The target is a MarR-family transcriptional regulator from Pseudonocardiaceae, and the binder is a small protein of 89 residues.

Target sequence: MHNPPSTALEAVWETMMETTHAADAALDRLGLTLATAYALWAIDPGEDPPTMGVMAQRLRCAASSLTFISDRLVKLDYVTRTEDPTNRRYRVLALTDSGRSARREVIEALTAASPVSRLSESDQRALVRLLSKALAG

Starting binder sequence: SISLSSAILRWRDRYENNLGDPYGTFRSSIGEEGVPPDSELGRAFRRWLRLDDLSEAGDEENFSWEEYDEAADELKDVLQRLAEELRNA

The predicted pose of the binder on its target:
């Protein structure tokens, strides 16, 4: 039995480490790293495809990192870079059919791997409220 | 600092093996002064670097993702060709 974490930060860190470690094989099978998997997850299929600028904000990453991430996702055929239909000077990242499937697998793998899934639904909702408050500053 | 040849080969290794941000790593490893300005690589790198600086500064008025993508593609194409030439030498 390992020692339980003694701080909130340790608990968040250890939860994240367990989640990512247990999901490594699934992400690897999809050709993804944690960074490209998170980017794929961040493209919501229920909304209009996000612009590159919107994606950089969502991922909180440097422009060069997003360029690399999007290149990898395009190469894997999970996204396309297409023109924004309302402004042809901007490009958007749109999920392909295989990208939608890969995104679903990513969410399932990370969710199944995470200790968060062992919590009750009530505790998971409380956790979201607390972490959202922390992220909002 | 490292040699230009080493920085180019490192960029290719990171790009092909999905090892983080190869563009940012190239920039920090070699710097602007490490690339001859009157070369094809020098022109591509400086075009990209000016746009990367605008992004780092948060200069939304002068930064364009379209221009940045074009500059990054050009830089990638040049680096890939030079890396292949170095492998075959």
């Amino acid at each position: 039995m390992h020692n339980p974490p003694s701080t909130a930060l340790e608990a968040v860190w250890e939860t994240m480490m367990e989640t990512t470690h247990a999901a490594d094989a699934a992400l690897d099978r999809l050709g993804l790293t944690l960074a490209t998997a998170y980017a794929l997850w961040a493209i919501d299929p229920g909304e209009d495809p996000p612009t590159m600028g919107v994606m950089a904000q969502r991922l909180r990453c440097a422009a060069s990192s997003l360029t690399f991430i999007s290149d990898r996702l395009v190469k894997l055929d999970y996204v396309t870079r297409t023109e924004d239909p309302t402004n042809r000077r901007y490009r958007v990242l749109a999920l392909t059919d295989s990208g939608r499937s890969a995104r679903r697998e990513v969410i399932e793998a990370l969710t199944a791997a995470s200790p968060v899934s062992r919590l009750s639904e009530s505790d998971q909702r409380a956790l979201v409220r607390l972490l959202s408050k922390a992220l909002a500053g | 600092s490292i040699s230009l040849s080493s920085a180019i080969l490192r960029w290719r290794d990171r790009y092909e093996n999905n090892l983080g941000d190869p563009y940012g790593t190239f920039r920090s490893s070699i710097g602007e002064e490490g690339v001859p300005p009157d070369s094809e690589l020098g022109r591509a790198f400086r075009r990209w670097l000016r746009l990367d600086d605008l992004s780092e500064a948060g200069d939304e008025e002068n930064f364009s993702w379209e221009e940045y993508d074009e500059a990054a593609d050009e830089l990638k194409d040049v680096l890939q060709r030079l890396a292949e030439e170095l492998r075959n030498a």

Every structure and every effect on binding described here is a computational prediction, drawn from how a structure prediction model judged the interface, and none has been measured, so whether any of these designs really binds is unknown.

### Step 1: D53E and K76R

The starting design was the first running best. Two binder residues changed together. D53, on helix 3, had no steady contact with the target. K76, on helix 4, only grazed the target's D71.

Predicted binding was improved, and both changes were carried forward. R76 now formed a salt bridge with the target's D71, although it also sat near the like-charged R81. E53 still touched nothing steadily. Elsewhere, the binder's Y15 packed against D71, Y23 hydrogen-bonded to D71, and D69 lay against the target's R91. The new salt bridge is a likely contributor, but the two changes were not separated.

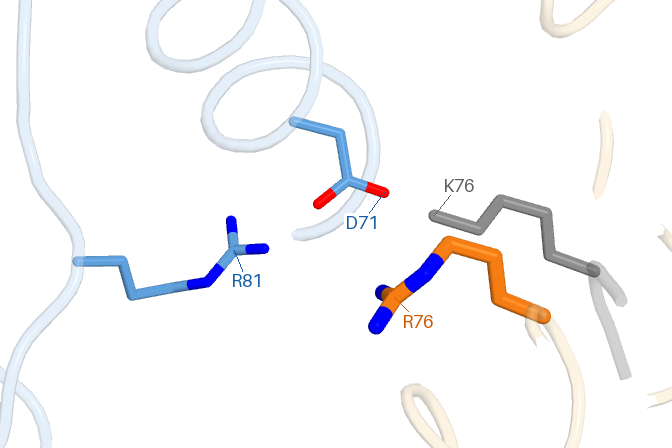
K76R, with the old side chain in gray, the new one in orange, and the target's D71 and R81 in blue. Dashes in these pictures mark polar contacts in a single prediction; the text counts only contacts that most of the models share.

### Step 2: Y15F

Y15, on the binder's helix 1, packed against the target's F68 and D71 and also hydrogen-bonded to D71. The change to phenylalanine kept the aromatic ring but removed the hydroxyl group.

Predicted binding was reduced, so Y15 stayed. F15 still packed against F68 and D71, but the hydrogen bond was gone. Losing that polar contact while keeping the ring's packing probably accounts for the drop.

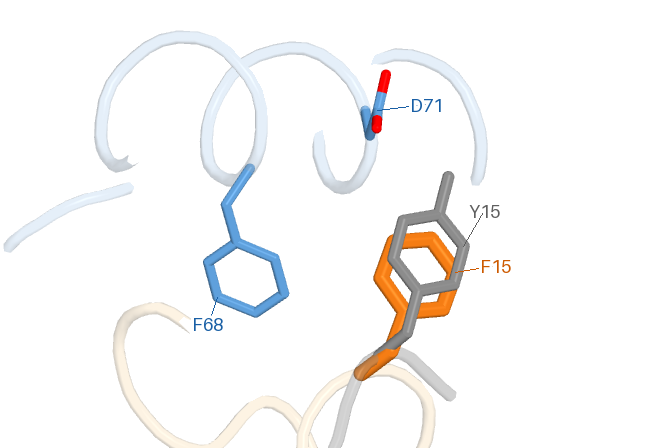
Y15F, shown with the target's F68 and D71.

### Step 3: S55D

S55, on the binder's helix 3, made only slight contact with the target's A63. The change put a longer, negatively charged side chain there.

Predicted binding was stronger than for the running best, and D55 was kept. Its side chain hydrogen-bonded to the backbone of A63 and packed against that residue. The longer, acidic side chain probably helped by making a polar contact that serine had not made.

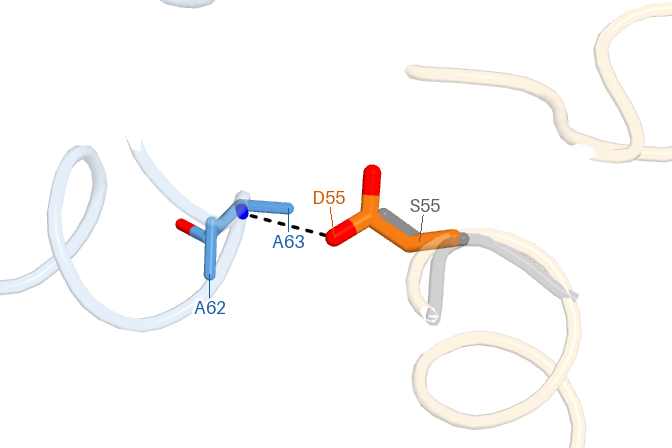
S55D, shown with the target's A62 and A63.

### Step 4: E70R

E70, on the binder's helix 4, came near the target's R91 without a firm contact. The change reversed its charge.

Predicted binding was essentially unchanged, and the running best kept E70. R70 had no steady contact with the target. Since glutamate had been only loosely engaged, there was probably little to lose.

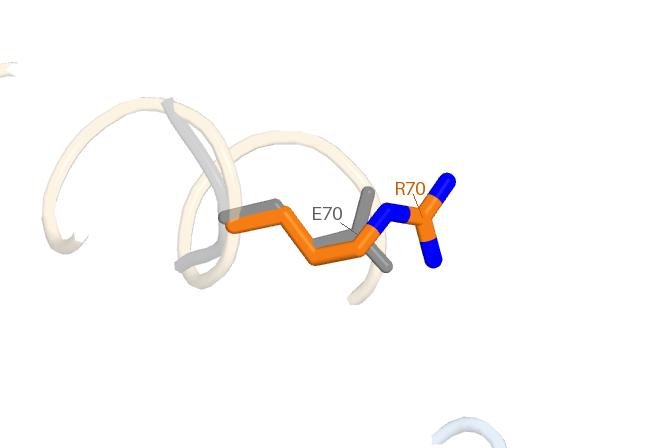
E70R, a position with no target residue close enough to be drawn.

### Step 5: E66G

E66, on the binder's helix 4, packed against the target's R89 and formed a salt bridge with it. The change to glycine removed the whole side chain, charge included.

Predicted binding was improved, and G66 joined the running best. The salt bridge disappeared, leaving only light contact with R89 and Y90, while the neighboring W65 of the binder now packed against Y90. The smaller residue may have made room for that aromatic contact, but the contacts alone do not show why this outweighed a lost salt bridge.

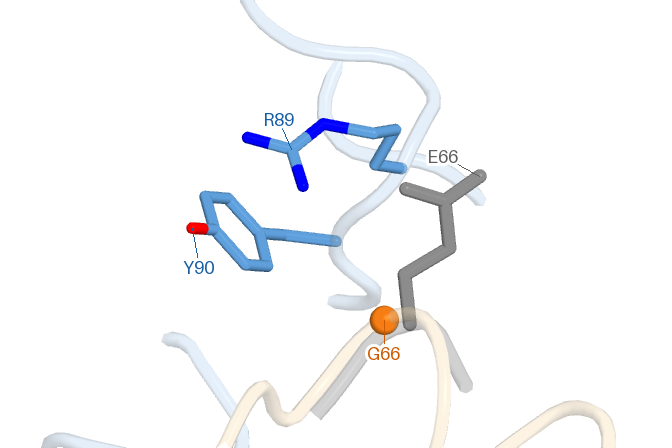
E66G, shown with the target's R89 and Y90.

### Step 6: L19Q

L19 lies in a loop of the binder and brushed the target's F68. The change replaced a greasy side chain with a polar one of similar size.

Compared with the running best, predicted binding was unchanged, so L19 remained for now. Q19 made the same slight contact with F68. A side chain so lightly engaged probably has little influence, whether greasy or polar.

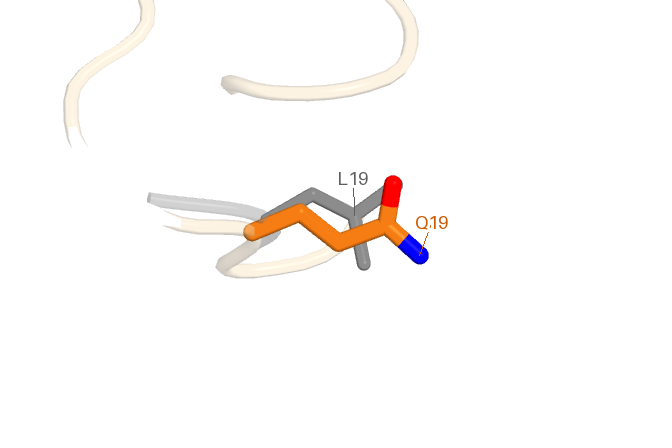
L19Q, a position with no target residue close enough to be drawn.

### Step 7: F63M

F63, in a binder loop, packed against the target's A63. The change exchanged its aromatic ring for a flexible, unbranched side chain.

Predicted binding was weaker, and F63 was retained. M63 had no steady contact with the target, and the binder's W65 no longer packed against Y90. There were gains too: the binder's N18 packed against F68, and D21 hydrogen-bonded to S65. These evidently did not compensate, perhaps because the flexible side chain held its place less well than the ring.

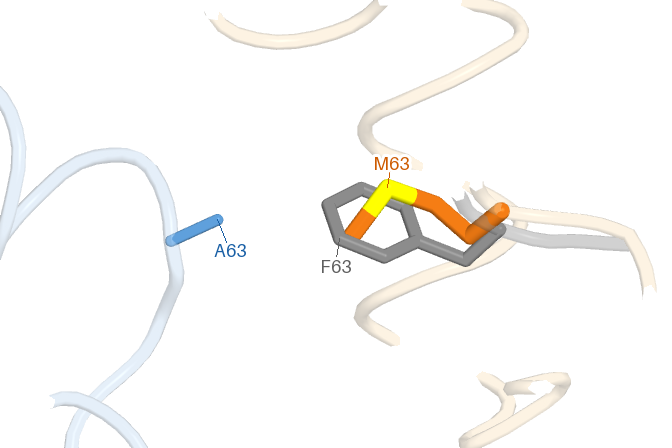
F63M, shown with the target's A63.

### Step 8: D69I and R76H

Both residues are on the binder's helix 4. D69 packed against the target's R91, while R76 formed the salt bridge with D71 and sat near R81.

Predicted binding was about the same as for the running best, which therefore kept D69 and R76. I69 packed against M52, T67, R81 and R91, but H76 had no steady contact. The binder also lost E16's salt bridge with K75, Y23's contact with T67 and W65's contact with A56. In exchange, D21 packed against S65, and the backbones of E61 and F63 hydrogen-bonded to R89. Wider contact from isoleucine may have offset the lost charge pairs, though the two changes cannot be separated.

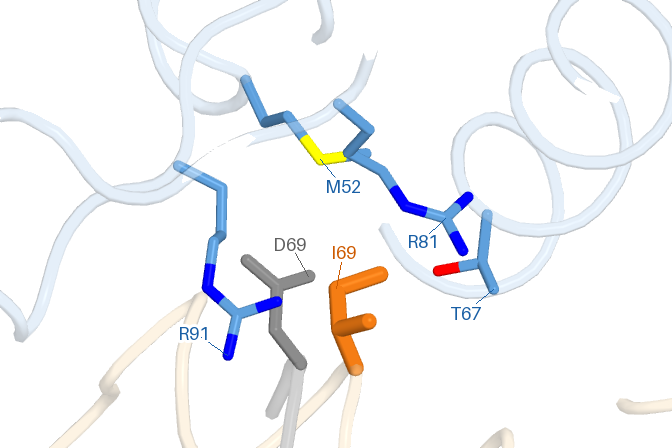
D69I, shown with the target's M52, T67, R81 and R91.

### Step 9: D21T and D69Q

D21, in a binder loop, hydrogen-bonded to the target's S64 and packed against it. D69, on helix 4, packed against R91.

Predicted binding was reduced, and neither change was kept. T21 had no steady contact. Q69 did better locally, with hydrogen bonds to T67 and R81 and packing against R81. Among other gains, E70 formed a salt bridge with R91. However, E16 lost its salt bridge with K75, and W65 lost contact with A56 and Y90. The shorter, uncharged T21 losing its hold on S64 may have contributed, but the pair leaves this open.

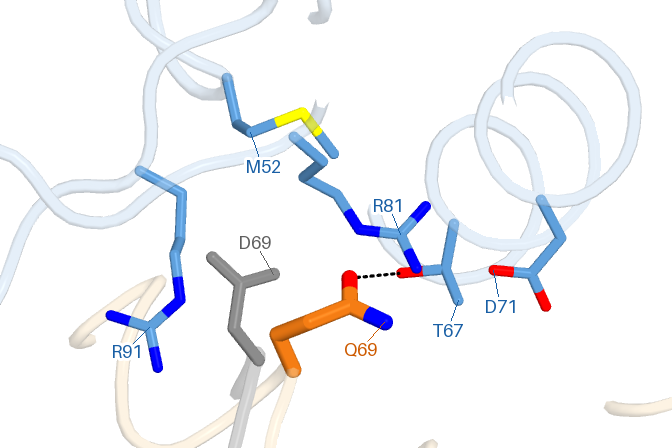
D69Q, shown with the target's M52, T67, D71, R81 and R91.

### Step 10: W65H

W65, on the binder's helix 4, had the broadest contact in the interface, packing against the target's M52, G53, A56, A63, L66 and Y90. The change put a smaller, more polar ring in its place.

Predicted binding was far weaker, and W65 stayed. The model no longer placed the binder with confidence, so there were no new contacts to interpret. Histidine is probably too small and too polar to replace tryptophan's broad, greasy surface.

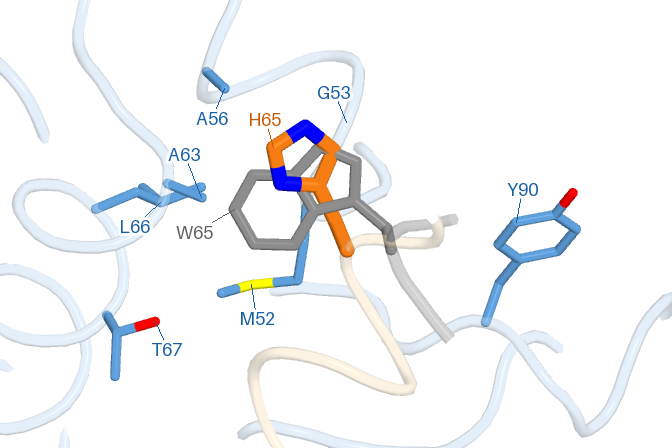
W65H, shown with the target's M52, G53, A56, A63, L66, T67 and Y90.

### Step 11: E16W and W65Y

E16, on the binder's helix 1, formed a salt bridge with the target's K75. W65 was the same broadly packed tryptophan, here changed to tyrosine.

Predicted binding was again reduced by a large margin, leaving the running best as it was. No reliable placement emerged, so the fate of individual contacts is unknown. Tyrosine's smaller ring and the loss of E16's charge are both plausible causes, and nothing here separates them.

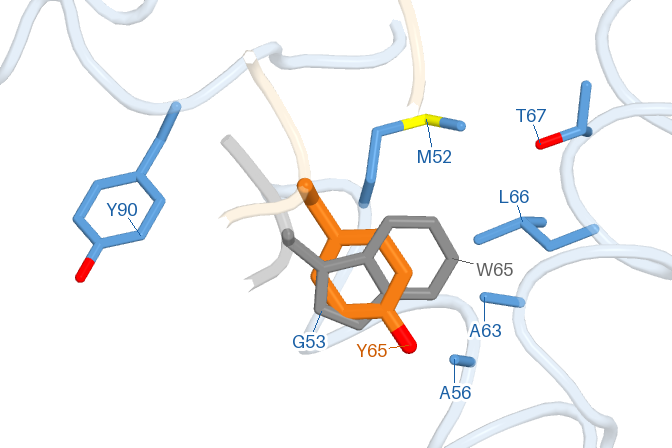
W65Y, shown with the target's M52, G53, A56, A63, L66, T67 and Y90.

### Step 12: N18A and D73Y

N18, in a binder loop, packed against the target's R72. D73, on helix 4, formed a salt bridge with R91.

Predicted binding was much weaker than for the running best, which kept both residues. A18 made only light contact with T33, F68 and R72. Y73 hydrogen-bonded to R81 and packed against it, but the salt bridge with R91 was gone. So were E16's salt bridge with K75, Y15's packing against D71 and Y23's contact with T67. Lost charge pairing may be part of the reason, but the two changes share the blame.

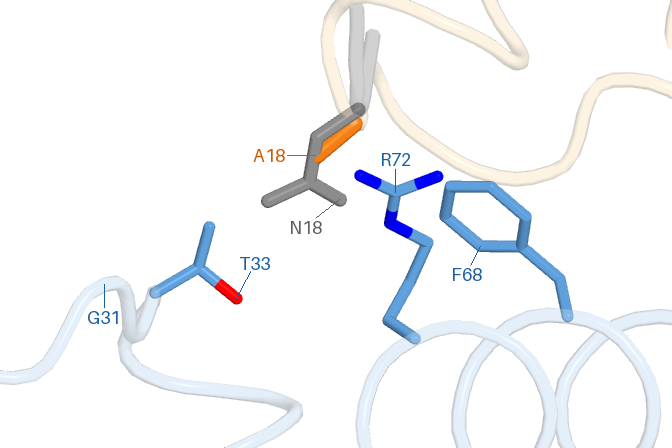
N18A, shown with the target's G31, T33, F68 and R72.

### Step 13: L19Q and G66P

L19, in its loop, still only brushed the target's F68. G66, on helix 4, lightly touched R89 and Y90.

Predicted binding was improved, and both changes entered the running best. Q19 again made slight contact with F68, while P66 packed against R89 and Y90. L19Q had made no difference alone in this same background, so the gain probably depended on G66P, whose larger nonpolar side chain offers more surface than glycine.

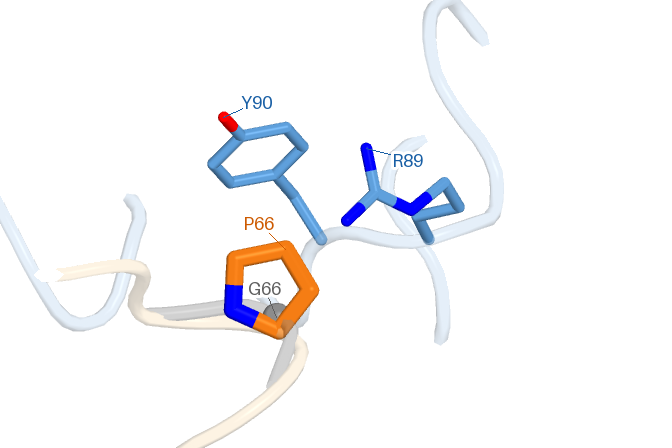
G66P, shown with the target's R89 and Y90.

### Step 14: F63L and A72F

F63, in its loop, packed against the target's A63. A72, on the binder's helix 4, only grazed T67.

Predicted binding was far weaker, and both changes were dropped. The binder had no dependable placement, so its contacts could not be read. Leucine lacks the aromatic ring of F63, and phenylalanine is much bulkier than A72; either could have been harmful.

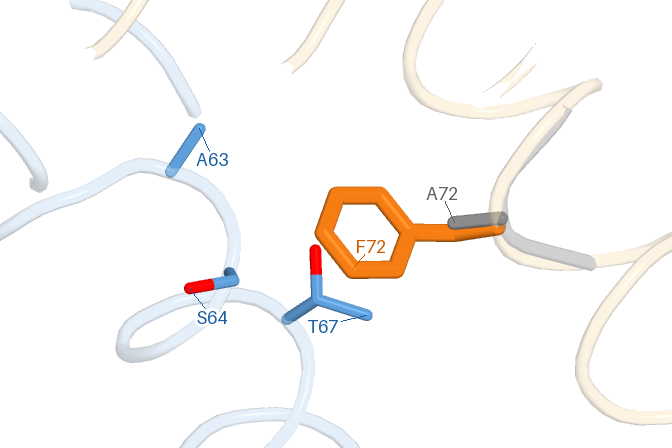
A72F, laid onto the earlier design's pose and shown with the target's A63, S64 and T67.

### Step 15: P22L and Y68F

P22, on the binder's helix 2, packed against the target's F68. The binder's Y68, on helix 4, packed against A63 and hydrogen-bonded through its side chain to the backbone of S64.

Predicted binding was reduced sharply, so P22 and Y68 remained. L22 still packed against the target's F68. The binder's new F68 packed against A63 and S64 but had lost the hydrogen bond. N18 gained one to R72, while Y15 lost its contacts with D71 and its backbone hydrogen bond to R72. The missing hydroxyl at position 68 is a reasonable suspect, though P22L cannot be excluded.

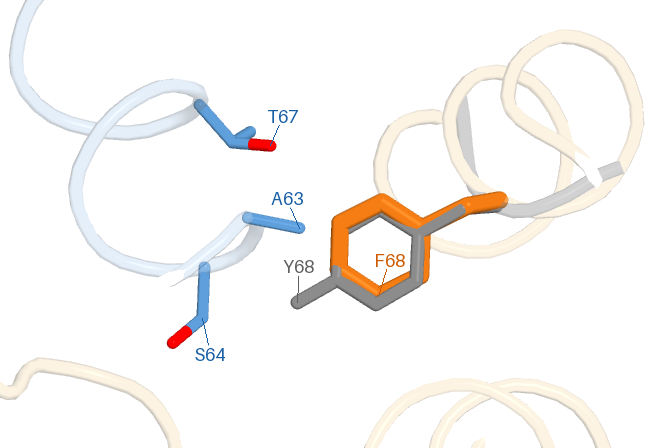
Y68F, shown with the target's A63, S64 and T67.

### Step 16: D21N

D21, in its binder loop, hydrogen-bonded to the target's S64 and packed against it. The change removed the negative charge but kept a polar side chain of nearly the same size.

Predicted binding was unchanged, and D21 stayed in the running best. N21 hydrogen-bonded to both S64 and S65 and still packed against S64. Polarity and size probably matter more here than charge.

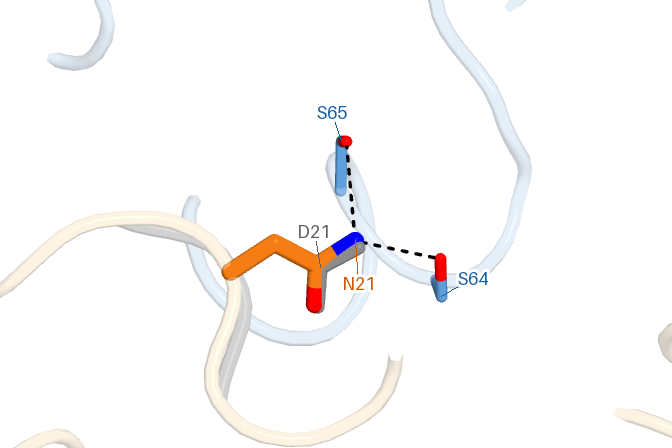
D21N, shown with the target's S64 and S65.

### The final design

The overall best was the design from step 13. It differed from the start by L19Q, D53E, S55D, E66P and K76R, and its predicted binding was far stronger.

Final binder sequence: SISLSSAILRWRDRYENNQGDPYGTFRSSIGEEGVPPDSELGRAFRRWLRLDELDEAGDEENFSWPEYDEAADELRDVLQRLAEELRNA

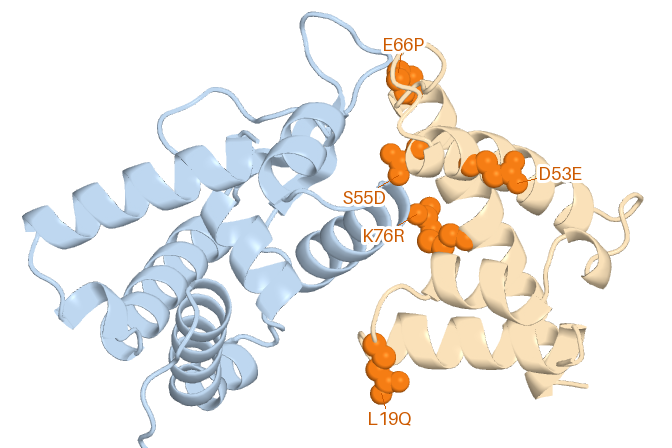
The whole final complex, with the target in pale blue, the binder in pale orange, and the side chains that differ from the start as orange spheres.

### What this target wants from a binder

The predictions favor a large aromatic anchor at position 65, where tryptophan spans M52, G53, A56, A63, L66 and Y90. Histidine there was far worse, and tyrosine also failed, though alongside E16W. An aromatic residue is also favored at 63, against the target's A63: methionine was worse alone, and leucine was much worse alongside A72F.

Some aromatic positions seem to need a hydroxyl as well. At 15, tyrosine's hydrogen bond to D71 mattered when tested alone. At 68, tyrosine is the safer choice, with the doubt that its replacement came with P22L.

Near the target's A63 and S64, polar side chains suit positions 55 and 21. Aspartate at 55 was better than serine. At 21, aspartate and asparagine were equivalent, while threonine lost contact in a weaker paired design.

Charge needs more caution. Acidic residues at 16 and 73 pair with K75 and R91, and the designs that replaced them did much worse, but always with a second change. Arginine at 76 pairs with D71, yet histidine there, together with D69I, cost nothing overall. At 66, a salt bridge with R89 was not the best answer: glycine improved on glutamate, and proline, tested with the otherwise neutral L19Q, improved on glycine.

Positions 19 and 70 tolerated the changes tried and offer little leverage. The predictions advise against shrinking the tryptophan anchor, removing tyrosine's hydroxyl at 15, or assuming that every added contact or salt bridge strengthens the whole interface.